# Editing a minibinder against an Aliivibrio DNA-binding protein

The surface in question belongs to a DNA-binding protein from Aliivibrio. It combines parts of several helices with adjoining loops, presenting a mixture of nonpolar side chains, charged groups and exposed backbone.

Target sequence: MAAYVQAIGKFCEETGMSRHSVILRMNAGDIPEVPRENAKGTRYIDMIEFKERVASGQFILSDLSKLSKDKKKSDKSNA

Starting minibinder, 66 residues: SNEFEGYSILGLASNLDRLTHLIQYFEREKRREGASPVIERMIRNVREKFDSALEMYRKKVAEAAQ

Predicted starting complex, target first:
């Protein structure tokens, strides 16, 4: 119970998730992020909120192919 | 109700990998800090999601192999 926050790299190391996956899920709100005082600050996972979501069954593991806006909607011609 | 209904085969495979690592992560936390009702619920909830995703994965792979 020591960590209240975790840097993205440490979270990836501990959970086995790729950095890209973690960033996509943080941007989507699936992985809770500690609010930053400025947009250039280091991003941290809110480990308290994350563990609470897991314990309550309220964590989300969205389909990553659906999180990419460049992948699906008519960006490739059918012909 | 399967919460993973509508997921792609690749999305299901990715989630199975992530859920496996989350189970392992919380099992390590349990060993470090001892069992408690809270950590047991975390492990149970991740395992339930894993089972749901695995069920859907197997169905989609079987459908694709017809």
């Amino acid at each position: 119970m020591a960590a209240y926050v975790q840097a993205i790299g440490k979270f990836c190391e501990e959970t086995g998730m790729s950095r890209h996956s973690v960033i996509l899920r943080m941007n989507a709100g699936d992985i809770p992020e500690v609010p930053r005082e400025n947009a250039k600050g280091t991003r941290y996972i809110d480990m308290i909120e994350f563990k609470e979501r897991v314990a309550s069954g309220q964590f989300i593991l969205s389909d990553l192919s659906k999180l990419s806006k460049d992948k699906k909607k008519s960006d490739k011609s059918n012909a | 109700s399967n919460e993973f209904e509508g997921y792609s085969i690749l999305g299901l495979a990715s989630n199975l990998d992530r859920l496996t690592h989350l189970i392992q992560y919380f099992e390590r936390e349990k060993r470090r800090e001892g069992a408690s009702p809270v950590i047991e619920r975390m492990i149970r909830n991740v395992r339930e999601k894993f089972d749901s995703a695995l069920e859907m994965y197997r169905k989609k792979v079987a459908e694709a192999a017809q």

All structures and binding outcomes here are computed, not measured. Each trial edits the working design, the best so far. Target residues are identified as such; all others belong to the binder.

## Trial 1: H21L and F26L

H21L and F26L put two leucines into the binder's first helix. Predicted affinity worsens. Neither the start nor the variant docks convincingly, so contacts cannot explain the difference. The start remains the working design.

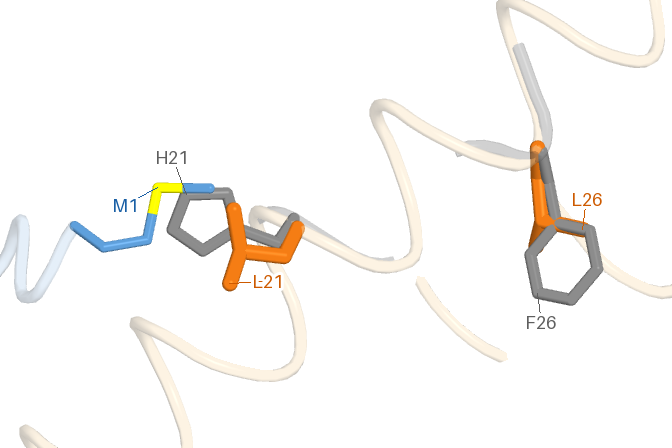
H21L and F26L with target Met1, the old binder overlaid on the new pose; old side chains are gray, new ones orange and target residues blue. Throughout, dashed lines are the polar contacts of just the one model drawn; only those that persist from model to model count as bonds in the text.

## Trial 2: L10K and S14D

With L10K and S14D in the first helix, the variant is predicted to outperform the working design. A definite pose emerges, in which Asp14 forms a salt bridge with target Arg25 and rests against target Leu64. Lys10 finds no lasting partner. The charge pair plausibly helps locate the helix, though removing a greasy leucine may also matter. Both edits carry forward.

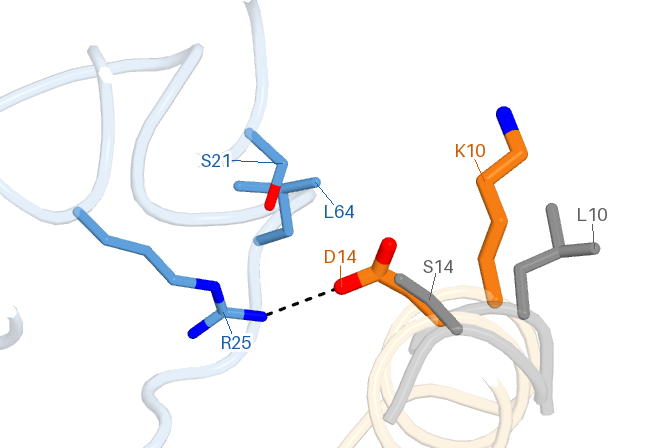
S14D and L10K with target Ser21, Arg25 and Leu64.

## Trial 3: N15F and R28Y

The N15F and R28Y variant falls far below the working design in predicted binding, and its placement becomes uncertain. Both edits remove hydrogen bonds from the first helix: those of Asn15 to target Arg25 and the target Leu61 backbone, and that of Arg28 to the target Glu14 backbone. Aromatic rings probably cannot reproduce these links.

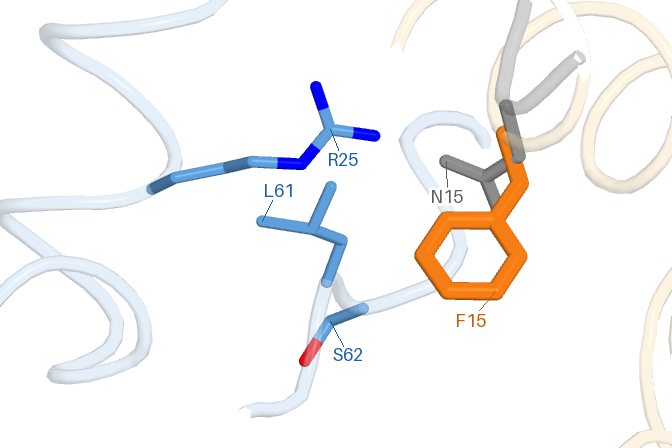
N15F with target Arg25, Leu61 and Ser62.

## Trial 4: G6W and Y25V

G6W alters the binder's opening loop and Y25V its first helix. Predicted affinity drops sharply, with no reliable pose. In the working design, Gly6 grazes target Lys66 and Tyr25 lies against target Glu14 and Thr15. Tryptophan may crowd the loop, while valine may be too short to replace the ring.

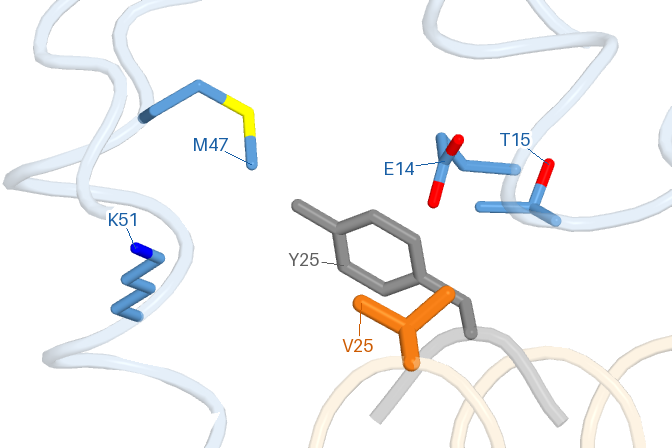
Y25V with target Glu14, Thr15, Met47 and Lys51.

## Trial 5: S8H and E29K

If S8H and E29K are made, the working design is expected to remain much the better binder. The variant has no settled position. Ser8 hydrogen-bonds to target Asp63 and Ser65, an arrangement that a bulky imidazole may disrupt. Any benefit from removing the negative charge of Glu29 near target Glu14 is apparently outweighed.

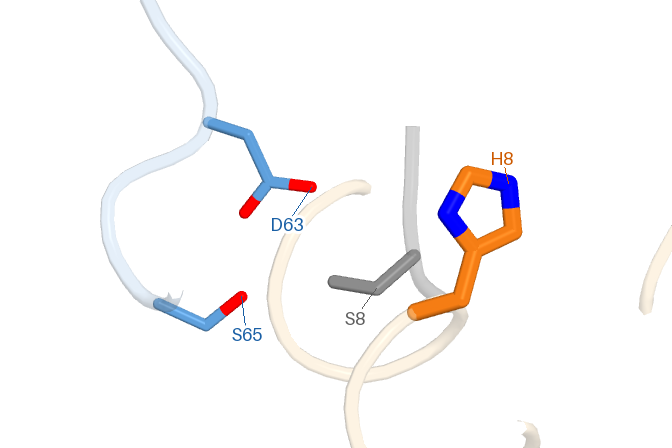
S8H overlaid on the earlier pose, with target Asp63 and Ser65.

## Trial 6: R28K and N45I

Modelled binding of the R28K and N45I variant lags far behind, and docking becomes unreliable. Arg28 bonds to the target backbone at Glu14, and Asn45, in the second helix, does so at target Val54 and Ala55. Lysine preserves the charge, but isoleucine's side chain cannot hydrogen-bond, making it the likelier culprit.

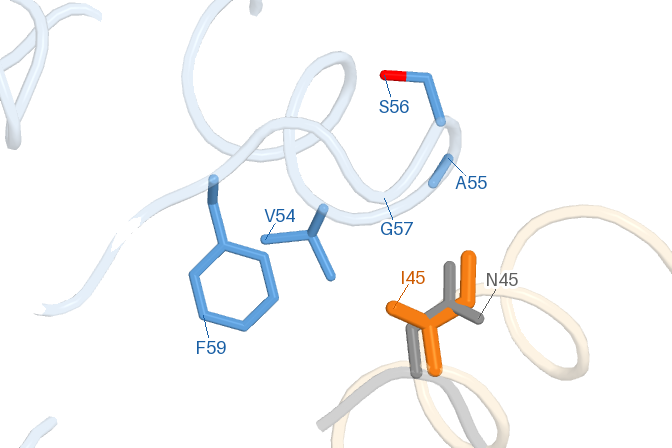
N45I with target Val54, Ala55 and Phe59.

## Trial 7: E5A and R18E

E5A trims the opening loop and R18E reverses a charge in the first helix. Predicted affinity improves greatly. Arg18 hydrogen-bonds to target Ser21 but sits close to the likewise positive target Arg25. Glu18 keeps the packing against target Met17 and Arg25 and forms a salt bridge with the latter.

Turning repulsion into attraction is the likely explanation, since position 5 has no steady contact before or after, although the edits are not tested separately. Elsewhere, His21 gains a hydrogen bond to the target Thr15 backbone, while Asp14 and Asn15 lose their links to target Arg25. Both edits join the working design.

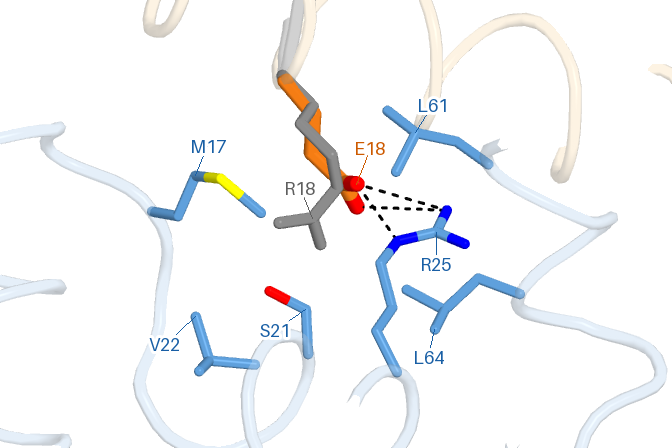
R18E with target Met17, Ser21 and Arg25.

## Trial 8: Y7N and R41Y

Making Y7N and R41Y leaves the working design far ahead in predicted binding. No dependable pose remains. Tyr7 hydrogen-bonds to the target Leu61 backbone and lies along target Leu61, Ser62 and Asp63, a stretch that asparagine is probably too small to cover. Replacing Arg41, which meets target Ala55 from the second helix, may contribute.

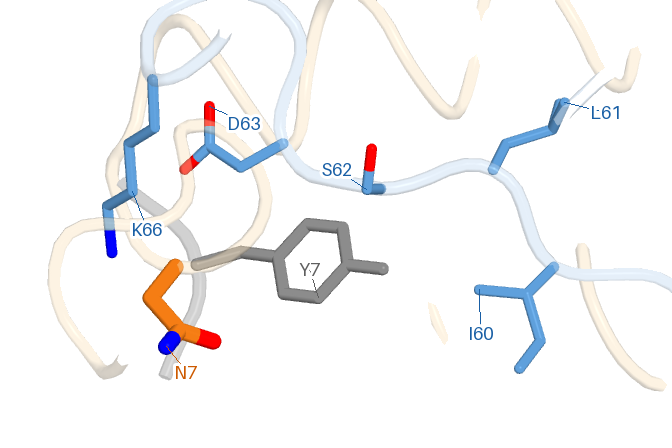
Y7N overlaid on the earlier pose, with target Leu61, Ser62 and Asp63.

## Trial 9: L22G and F26I

The L22G and F26I variant is predicted to bind far more weakly. Leu22 nestles against target Met17, Phe50 and Phe59, and Phe26 against target Lys51 and Val54. Neither replacement holds a steady contact, suggesting that this face of the helix needs enough nonpolar bulk to bury the target's hydrophobic patch.

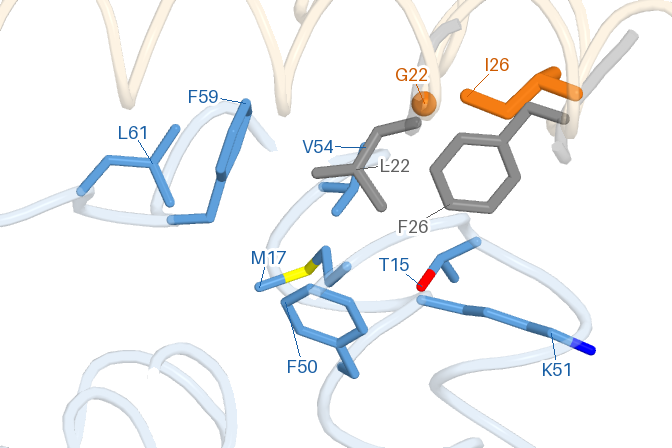
L22G and F26I with target Met17, Phe50, Lys51, Val54 and Phe59.

## Trial 10: E18Y and Q24G

E18Y and Q24G both alter the first helix. Predicted affinity is about unchanged. Tyr18 gives up the salt bridge but extends its packing from target Met17 and Arg25 to target Ile31 and Leu61, while Asp14 and Asn15 gain hydrogen bonds to target Arg25. These gains may offset the loss. Position 24 has no steady contact either way, and the working design stays.

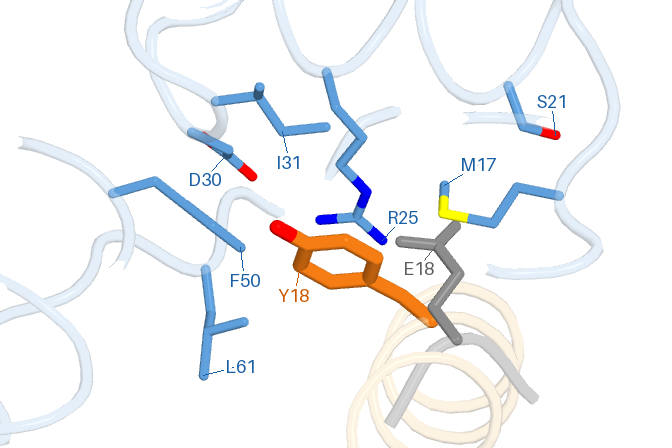
E18Y with target Met17, Arg25, Ile31 and Leu61.

## Trial 11: N15Q and E18K

If N15Q and E18K go in, binding is expected to weaken greatly. Gln15 preserves the bond to the target Leu61 backbone. Lys18 still touches target Met17 but loses target Arg25, consistent with repulsion between positive charges. Ser8 also loses hydrogen bonds, and a restored salt bridge from Asp14 to target Arg25 does not compensate.

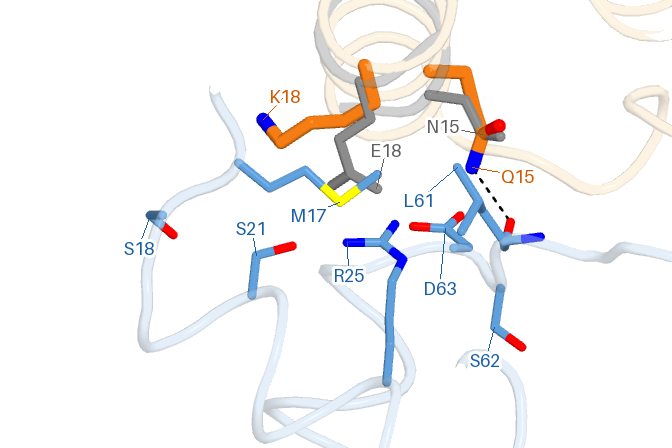
E18K and N15Q with target Met17, Arg25 and Leu61.

## Trial 12: R28S and V38I

The R28S and V38I variant roughly parallels the working design in predicted binding and is not adopted. Target Glu14 loses both its backbone bond to Arg28 and its salt bridge with Arg32, and position 38 no longer brushes target Ala55. These contacts appear dispensable, which strengthens the suspicion of N45I in trial 6.

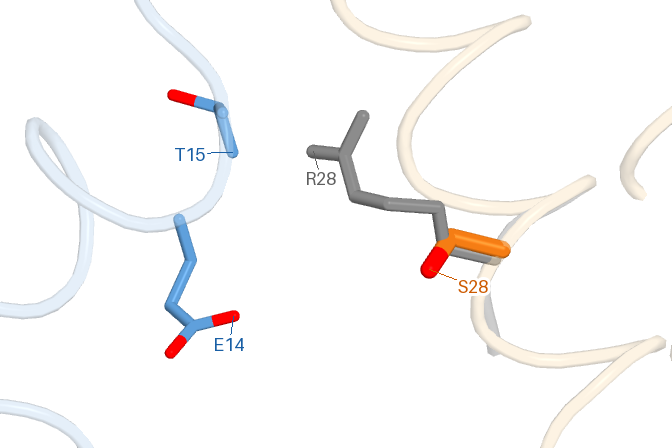
R28S with target Glu14 and Thr15.

## Trial 13: D14E and R41Y

D14E lengthens an acid and R41Y introduces a ring. Predicted affinity declines. Glu14 still meets target Leu64 but brings its charge near target Asp63, a possible repulsion. Tyr41 keeps arginine's contact with target Ala55, so R41Y alone seems unlikely to explain the lost pose in trial 8.

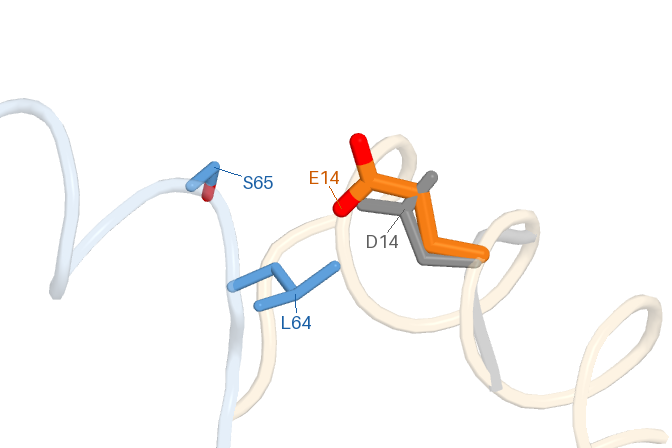
D14E with target Leu64 and Ser65.

## Trial 14: Y7N and Y25L

Against a variant bearing Y7N and Y25L, the working design is predicted to be far the stronger binder. Asn7 touches only target Asp63, losing the backbone bond to target Leu61. Leu25 reaches target Glu14 but no longer target Thr15. Both smaller side chains cover less of the target, and either could account for the loss.

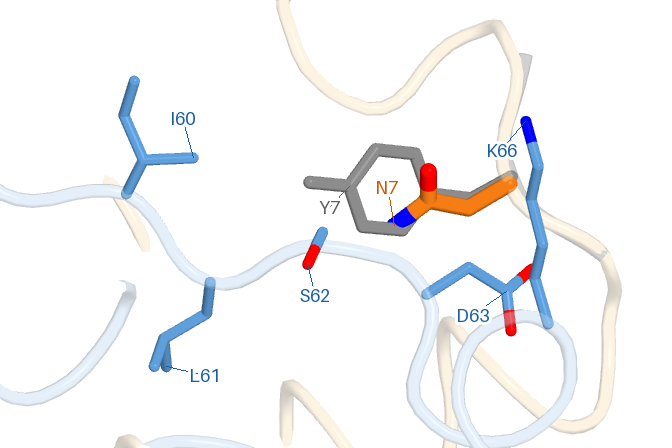
Y7N with target Leu61, Ser62 and Asp63.

## Trial 15: Y7W and E29Y

The Y7W and E29Y variant underperforms in modelled binding. Trp7 loses tyrosine's hydrogen bond and packing with target Leu61, and its neighbours lose bonds to target Asp63 and Lys66, suggesting that the larger ring displaces the loop. Tyr29 avoids the like charge of target Glu14 but trades a salt bridge with target Lys51 for simple packing.

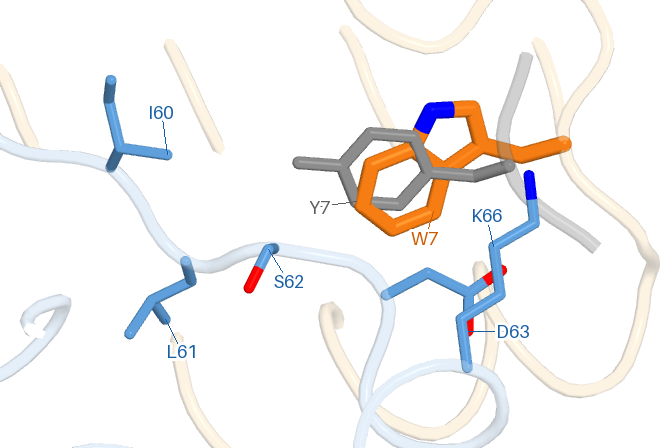
Y7W with target Leu61, Asp63 and Lys66.

## Trial 16: G11R and F26Q

G11R and F26Q add polar side chains to the first helix. Predicted affinity falls steeply, and the pose becomes uncertain. Gly11 skims target Asp63 and Ser65, where arginine may lack room. Glutamine is probably a poor substitute for the Phe26 ring against target Lys51 and Val54.

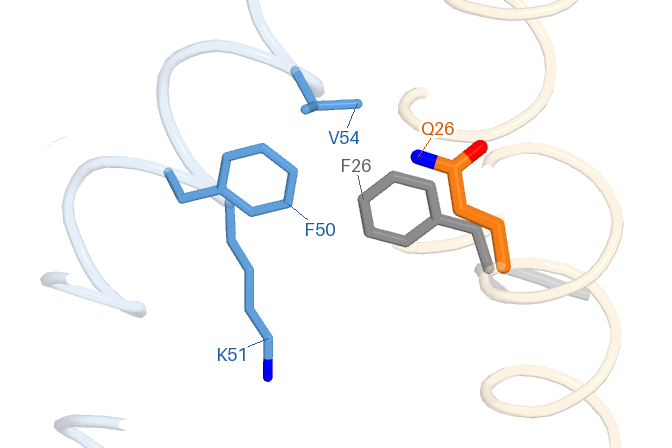
F26Q with target Phe50, Lys51 and Val54.

## Trial 17: Y7F and D14P

If Y7F and D14P are made, the working design is expected to remain the better binder. Phe7 stays against target Ser62 and Asp63 but, lacking the hydroxyl, loses its hold on target Leu61. Pro14 still touches target Leu64, yet may strain the helix: the backbone partner of Asn15 shifts from target Leu61 to target Ser62.

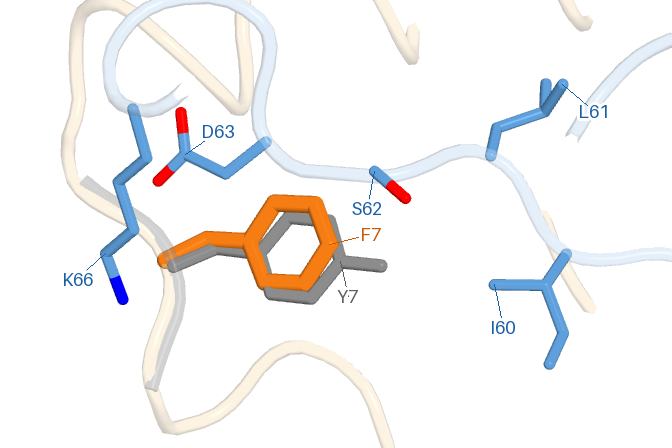
Y7F with target Leu61, Ser62 and Asp63.

## The resulting design

The best design is that of trial 7, carrying E5A, L10K, S14D and R18E. It has a confidently modelled interface and is predicted to bind far better than the start.

Final sequence: SNEFAGYSIKGLADNLDELTHLIQYFEREKRREGASPVIERMIRNVREKFDSALEMYRKKVAEAAQ

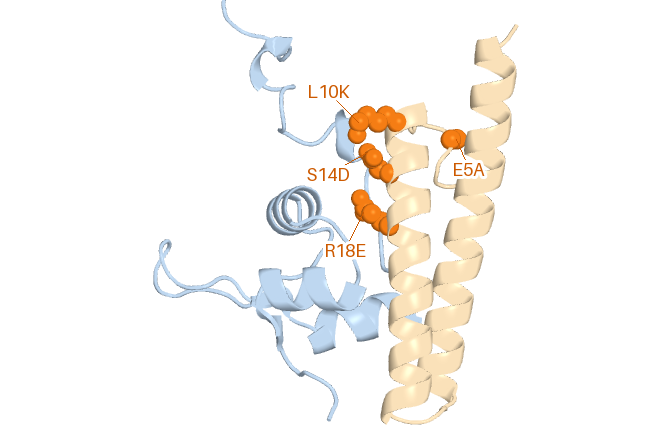
The whole final complex, with the target pale blue, the binder pale orange and side chains that differ from the start as orange spheres.

## What this target wants

Because the edits come in pairs, preferences at single positions are inferences. The predictions favor a nonpolar centre, with Leu19, Leu22, Phe26 and Met42 covering the patch around target Met17, Phe50, Val54 and Phe59, flanked by the Tyr25 ring. Facing target Arg25, they favor glutamate at position 18, or a tyrosine that packs more widely. Nearby, position 14 fares best with the short acid aspartate.

Exposed target backbone calls for polar partners: Tyr7, with both ring and hydroxyl, a small Ser8, and Asn15, His21 and Asn45. Positions 24, 28 and 38 appear more tolerant. The predictions argue against positive charge at 18, bulky replacements for Gly6, Ser8 or Gly11, nonpolar residues at 15 or 45, and smaller side chains at 22, 25 or 26.